# Fitting an antibody to a VOC family protein

How does an antibody grip a surface that offers backbone hydrogen bonds, greasy side chains and both signs of charge, all close together? That is the problem posed by this site on a VOC family protein from Chloroflexota. Backbone pairing demands precise geometry, hydrophobic groups need covering, and charges need either water or a partner.

Target sequence: MHTGMLWFDNDPRTTLSIKIQKAMDFYNKKFGRIPDLCLVHPSMLDSGQRQVELGKLVIRPYKPVMPGHLWIGVEDQK

Starting antibody Fv: VH: QVQLVQSGAEVKKPGSSVKVSCKASGYTFTDYVISWVRQAPGQGLEWIGGIQPKVGLINYNAKFQGRVTITVDKSTTTAYMELSSLRSEDTAVYFCARSTGDGTPAALDVWGQGTTVTVSS VL: DIQMTQSPSSLSASVGDRVTITCKASQSGTEYVAWYQQKPGKAPKFLIYATSERASGVPDRFSGSGSGTDFTLTISSLQPEDFATYFCQQSYVYRYTFGQGTKLEIK

The predicted pose of the binder on its target:
Amino acid sequence: MHTGMLWFDNDPRTTLSIKIQKAMDFYNKKFGRIPDLCLVHPSMLDSGQRQVELGKLVIRPYKPVMPGHLWIGVEDQK
Amino acid sequence: QVQLVQSGAEVKKPGSSVKVSCKASGYTFTDYVISWVRQAPGQGLEWIGGIQPKVGLINYNAKFQGRVTITVDKSTTTAYMELSSLRSEDTAVYFCARSTGDGTPAALDVWGQGTTVTVSS
Amino acid sequence: DIQMTQSPSSLSASVGDRVTITCKASQSGTEYVAWYQQKPGKAPKFLIYATSERASGVPDRFSGSGSGTDFTLTISSLQPEDFATYFCQQSYVYRYTFGQGTKLEIK
Repeated sequence: MHTGMLWFDNDPRTTLSIKIQKAMDFYNKKFGRIPDLCLVHPSMLDSGQRQVELGKLVIRPYKPVMPGHLWIGVEDQK
Repeated sequence: QVQLVQSGAEVKKPGSSVKVSCKASGYTFTDYVISWVRQAPGQGLEWIGGIQPKVGLINYNAKFQGRVTITVDKSTTTAYMELSSLRSEDTAVYFCARSTGDGTPAALDVWGQGTTVTVSS
Repeated sequence: DIQMTQSPSSLSASVGDRVTITCKASQSGTEYVAWYQQKPGKAPKFLIYATSERASGVPDRFSGSGSGTDFTLTISSLQPEDFATYFCQQSYVYRYTFGQGTKLEIK
């Protein structure tokens, strides 16, 4: 089961990794959990990449997430 | 100041279409998502869909897929929602709403005044 | 999809009362709810995001809390201008789901 939040950051002056780090920091401070999964629109990743990593966080393309948004959360086993 | 101003009330017959406009001002239009939400009389809020104006990417609520079209005109900073094959249960107030700003959890922070659409025979 | 169920459906209270409205998600999968206030004939007004963060200009008497599937909006000292319908909202990815609303009436 995936537990997380939708995050908005469309600032053209910051990289995707900076946006994700801000979202991770907010998520951890607010909910006391360190995210391990981030979903972004495929257009935000280099061509041919299926996923990338930022530390232990996995960044994965997912078309329903619109550009300017990311979903950040924890992938739990059920 | 950030503003969303919607077109006026509409009275429509079943089977027809309606197109509601939402004029945005006071911010960079292409930086935010516009969502459409409706409220039938005495009922709660129902999300219809949203559009990212920069690239024109659209998500629809599956309930409305096939009957709704959401578009933007970047030159006039205006979003549109068109609902076709109208039924009496489509009678509602239709709102447009803007996403929260950069570096925040997503929500709908600015709302238009609403557009009443009445579908009657 | 996650369903959001609010309770109570309606509530009567006096000025000065502490009021609590709950919102229950049908499954865990949201860390985050937003809350909106809607007065008759008006658009919803953004109150709370990220479960407990007040939007700009929202009085301190409004607070939110919760985790997992259970979330609450609390008004610590009810004022006459607080009569309205309150909606919770969650999003998973980019799908927004609203609770059915709680109508708060002032005695």

All structures and binding effects here are computed, not measured, and may be mistaken. Antibody residues carry H: for the heavy chain or L: for the light chain, numbered sequentially along each, while target residues have no prefix. Each variant is built on and compared with the best design so far, the incumbent.

## Variant 1

Q: Does the variant with H:L57→W and L:G29→R bind more tightly than the starting design?

A: No, it is predicted to bind about as tightly, so neither change is kept. In CDR-H2, tryptophan retains leucine's contacts with H41 and P67, reaches K63 and M66, and hydrogen-bonds to the K63 backbone. In CDR-L1, arginine pairs its backbone with G4, which glycine only grazed. These extra contacts bring no clear net gain.

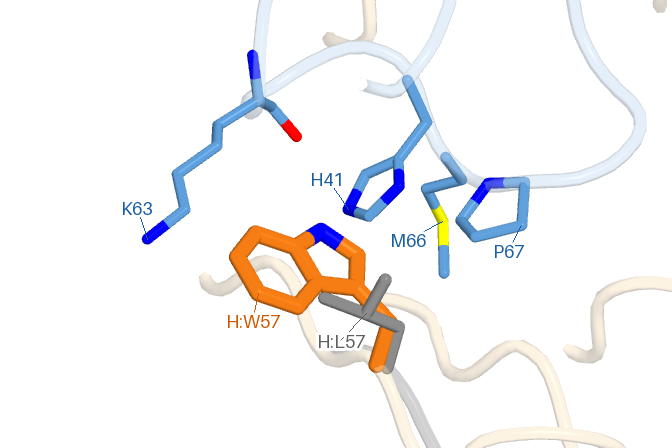
H:L57→W beside H41, K63, M66 and P67, with the old side chain gray, the new one orange and target residues blue. These views use one predicted model apiece and draw its polar contacts as dashes; the text goes by what most predictions agree on, which may be fewer bonds.

## Variant 2

Q: What happens to binding with H:Y32→D?

A: Predicted binding decreases, and the incumbent stays. This CDR-H1 tyrosine rests against F8. Losing that aromatic contact may be costly here, but the variant cannot be placed reliably on the target.

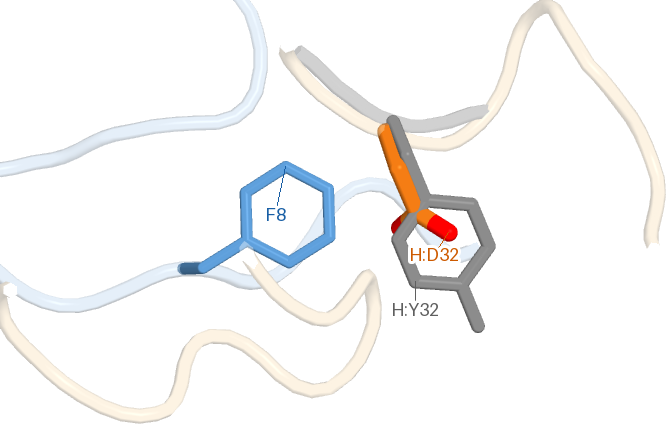
H:Y32→D near F8, with the variant laid onto the earlier design's pose.

## Variant 3

Q: True or false: H:L57→V makes the antibody a weaker binder.

A: False, it is modelled as stronger and becomes the incumbent. Valine still meets H41 and P67 and also touches M66. A compact, branched side chain may fit this patch more neatly than leucine or tryptophan.

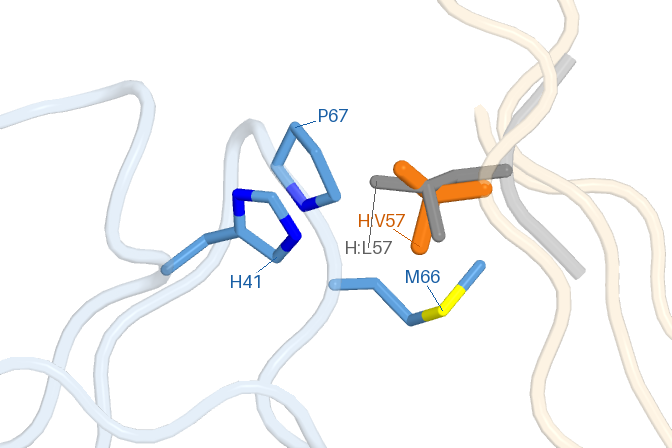
H:L57→V with H41, M66 and P67.

## Variant 4

Q: Is binding impaired by H:D102→N?

A: No, predicted binding is roughly preserved, and the incumbent stands. This CDR-H3 aspartate lies near the acidic D9 and D11 and hydrogen-bonds to the backbone of N10 and D11. Asparagine keeps those bonds without the charge, which suggests that repulsion costs little here.

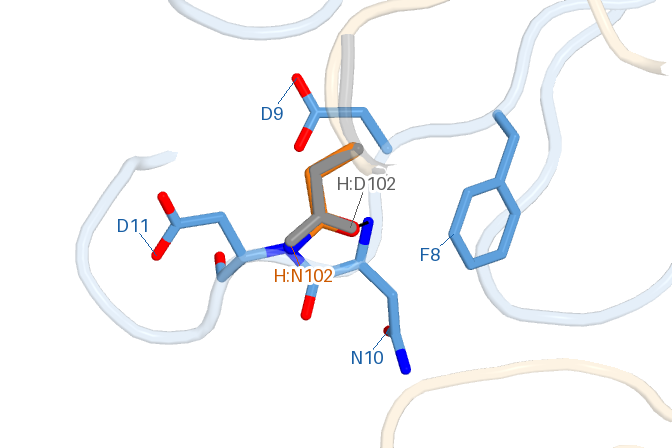
H:D102→N beside F8, D9, N10 and D11.

## Variant 5

Q: Do H:Q52→W and H:G103→V together give a gain in affinity?

A: No, they sharply reduce predicted affinity and are dropped. In the incumbent, H:Q52 touches P67 and H:G103 pairs with the F8 backbone. The variant has no dependable bound structure. Tryptophan could crowd its neighbors, or valine could distort the pairing, but their effects cannot be separated.

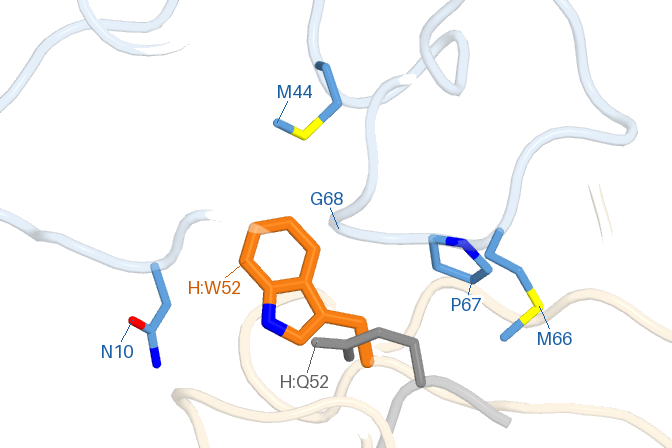
H:Q52→W with N10, M44, M66, P67 and G68.

## Variant 6

Q: True or false: relative to the incumbent, H:D102→P would favor binding.

A: False; it is expected to disfavor binding, so aspartate stays. Proline's side chain cannot hydrogen-bond to N10 or D11, and its ring restricts the loop. Either could matter, though the variant's position on the target is uncertain.

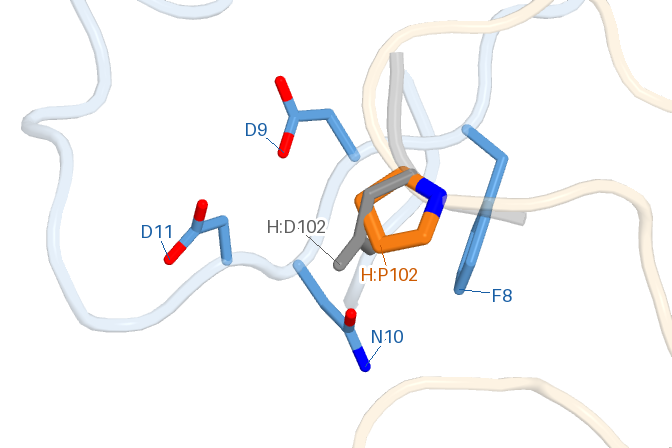
H:D102→P near F8, D9, N10 and D11.

## Variant 7

Q: Does the L:V93→F variant bind more tightly than the incumbent?

A: No, it is predicted to bind less tightly and is set aside. This CDR-L3 valine touches Y62, P64 and V65, whereas phenylalanine meets L39, Y62 and W71. The larger ring may fit awkwardly, but the exchange of partners alone does not explain the loss.

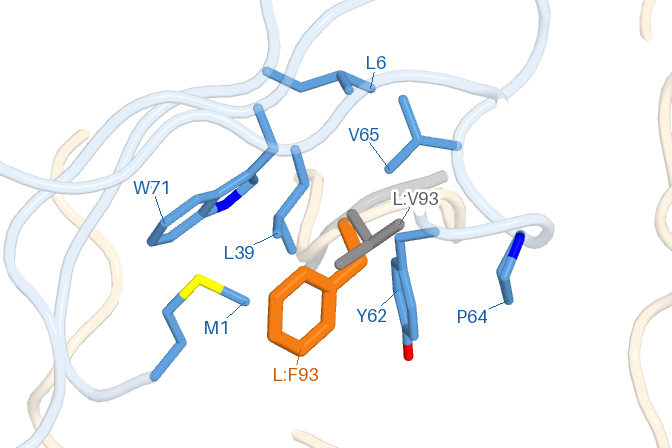
L:V93→F among L39, Y62, P64, V65 and W71.

## Variant 8

Q: What happens to binding when L:Y32→D is introduced?

A: Computed binding increases, and the change is carried forward. Tyrosine and aspartate both lie against M5 at this CDR-L1 position, and no new hydrogen bond or salt bridge appears. The ring seems dispensable, but the contacts leave the gain unexplained.

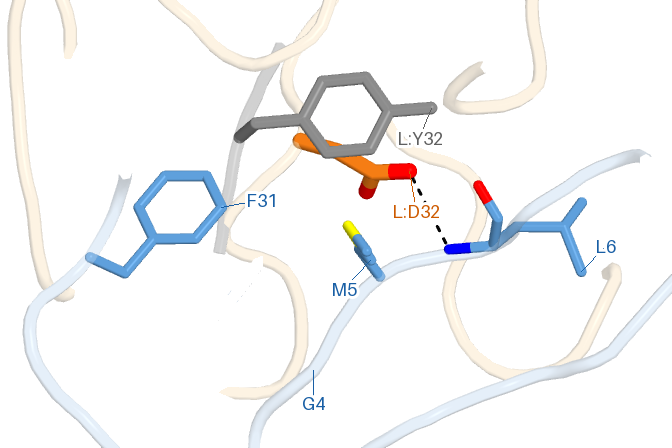
L:Y32→D beside G4, M5, L6 and F31.

## Variant 9

Q: True or false: H:A106→L weakens binding.

A: True, predicted binding is far weaker, and alanine stays. This CDR-H3 residue nestles against target L6 and pairs with its backbone. Leucine does both and reaches H69, but L:S91 loses its own contact with target L6. The added bulk probably disturbs a snug junction where both antibody chains meet the target.

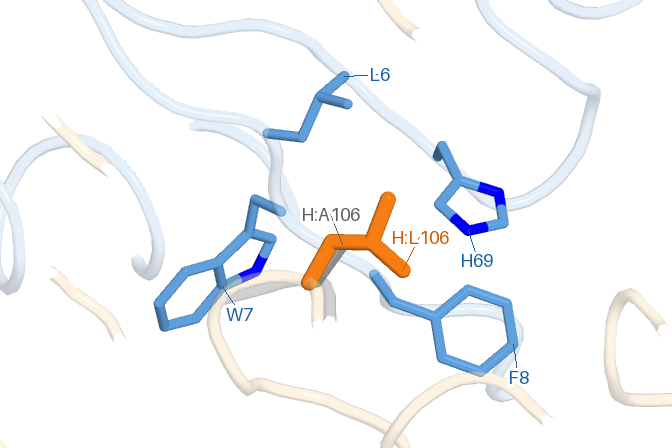
H:A106→L with target L6, W7, F8 and H69.

## Variant 10

Q: Does H:D102→T impair binding?

A: Yes, modelled binding is impaired, so the incumbent holds. Threonine keeps the hydrogen bond to the N10 backbone but loses the one to D11, along with the packing against N10. Since asparagine is tolerated, shape and hydrogen-bonding reach appear to matter more than charge.

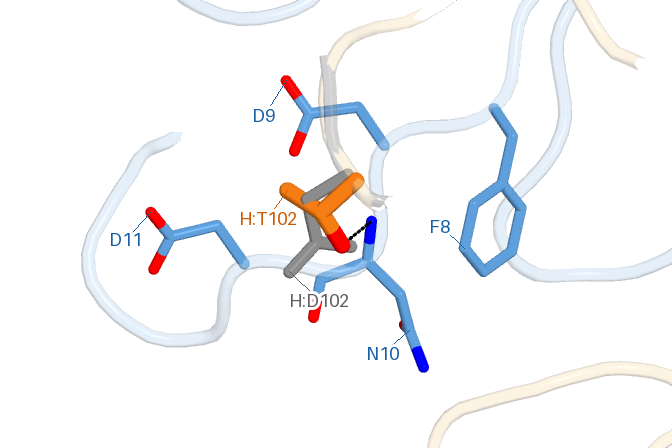
H:D102→T alongside F8, D9, N10 and D11.

## Variant 11

Q: Is H:A106→V a gain-of-affinity change?

A: No, it reduces predicted affinity and is not kept. Valine preserves alanine's interactions with target L6 and adds W7 and F8. Elsewhere, however, H:D31 loses its backbone hydrogen bond to N10, H:Y32 leaves F8, and H:V57 leaves H41. As with leucine, making room seems to displace other contacts.

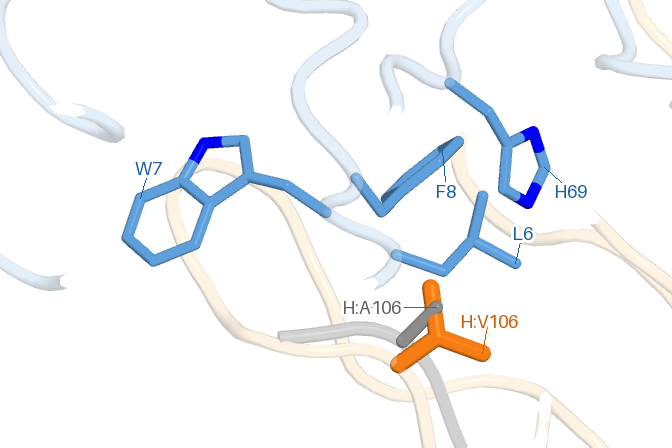
H:A106→V beside target L6, W7, F8 and H69.

## Variant 12

Q: True or false: H:Y32→D together with H:T104→M would favor binding.

A: True, the pair improves predicted binding and joins the incumbent. Aspartate touches F8 as tyrosine did, and methionine keeps threonine's backbone pairing with F8, so the contacts offer no clear reason. H:Y32→D alone fares worse in variant 2, which makes it tempting to credit methionine. But the incumbent has changed since then, and methionine is not tested alone, so the gain belongs to the pair.

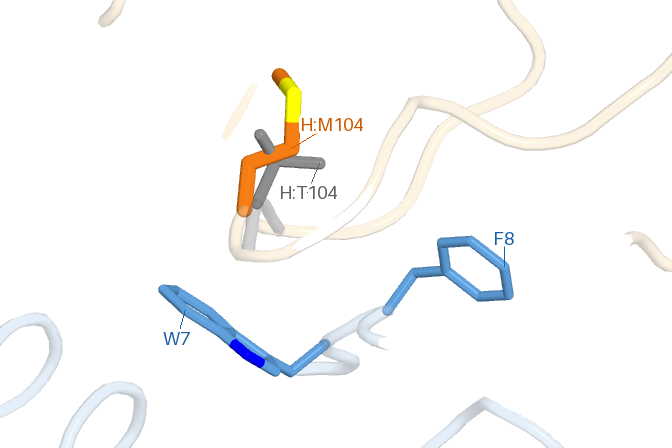
H:T104→M near W7 and F8.

## Variant 13

Q: Does the L:Y96→W variant hold the target more tightly than the incumbent does?

A: Yes, it is predicted to bind more tightly and takes over as incumbent. Both aromatic side chains press on target L6 from CDR-L3, and tryptophan's broader ring may cover that leucine better. Nearby, L:Y92 gains a hydrogen bond to the backbone of target H2, which could also help.

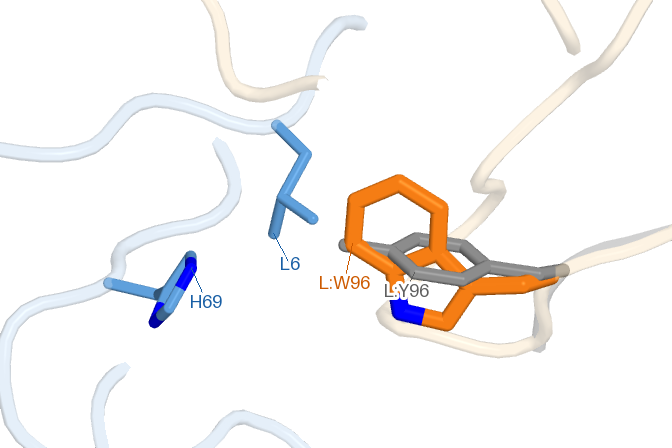
L:Y96→W with target L6 and H69.

## Variant 14

Q: How does binding respond to L:A50→Y?

A: Predicted binding falls steeply, so alanine remains. In CDR-L2, its methyl group sits against F26 on a target helix. Tyrosine touches M5, K30 and F31 as well, but this probably reflects a large ring crowding a small space.

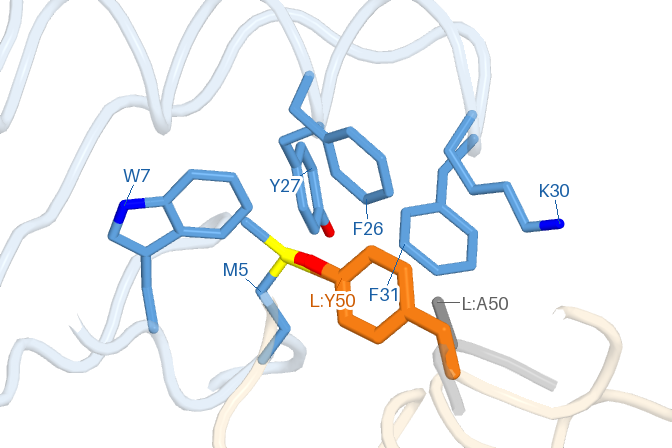
L:A50→Y among M5, W7, F26, Y27, K30 and F31.

## Variant 15

Q: True or false: H:D102→G with L:S52→K makes a weaker binder.

A: True, it is modelled as weaker, and the incumbent is unchanged. Glycine gives up aspartate's hydrogen bonds and only brushes F8 and N10, although H:D32 gains a bond to N10. Serine hydrogen-bonds to K30, while lysine bonds to that residue's backbone and lies alongside it. Lost loop contacts or neighboring positive charges could each contribute.

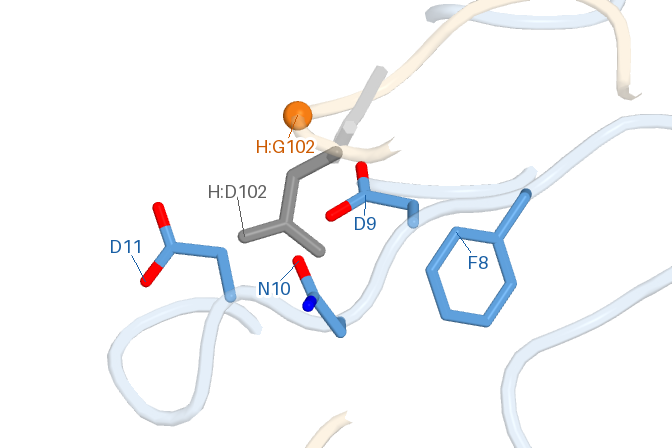
H:D102→G near F8, D9, N10 and D11.

## The final design

The overall best is variant 13, which carries H:Y32→D, H:L57→V, H:T104→M, L:Y32→D and L:Y96→W. It is predicted to bind far better than the start, and its interface is modelled with confidence.

Final sequence: VH: QVQLVQSGAEVKKPGSSVKVSCKASGYTFTDDVISWVRQAPGQGLEWIGGIQPKVGVINYNAKFQGRVTITVDKSTTTAYMELSSLRSEDTAVYFCARSTGDGMPAALDVWGQGTTVTVSS VL: DIQMTQSPSSLSASVGDRVTITCKASQSGTEDVAWYQQKPGKAPKFLIYATSERASGVPDRFSGSGSGTDFTLTISSLQPEDFATYFCQQSYVYRWTFGQGTKLEIK

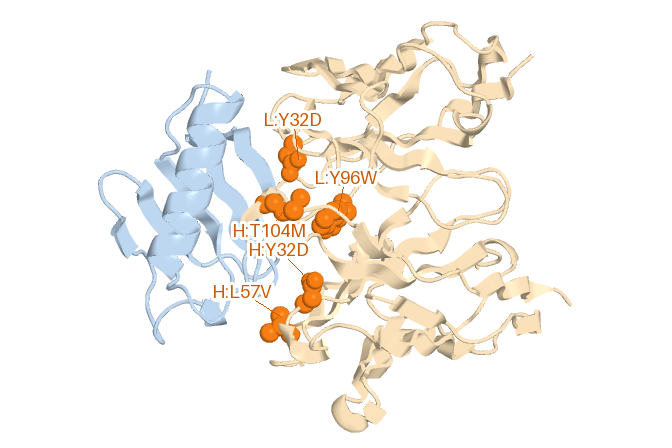
The final complex, with the target pale blue, the antibody pale orange and side chains that differ from the start as orange spheres.

## What this target wants

The predictions favor backbone pairing surrounded by close hydrophobic packing. H:G103, H:M104 and H:A106 pair with target F8 and L6, while L:G29 and L:E31 pair with G4. Acidic L:E31 and L:E53 add salt bridges to R33 and K30, though no variant tests them.

Around that core, the models prefer compact valine at H:57 against M66 and P67, and broad tryptophan at L:96 against target L6. At H:102 they favor aspartate or asparagine, which reach the backbone of both N10 and D11. For less clear reasons, they also favor aspartate at L:32, and aspartate at H:32 combined with methionine at H:104.

They argue against proline or threonine at H:102, phenylalanine in place of L:V93, and especially bulk in place of H:A106 or L:A50. At those two alanines, every larger side chain tried touches more of the target yet lowers predicted binding, so fit appears to count for more than extra contact.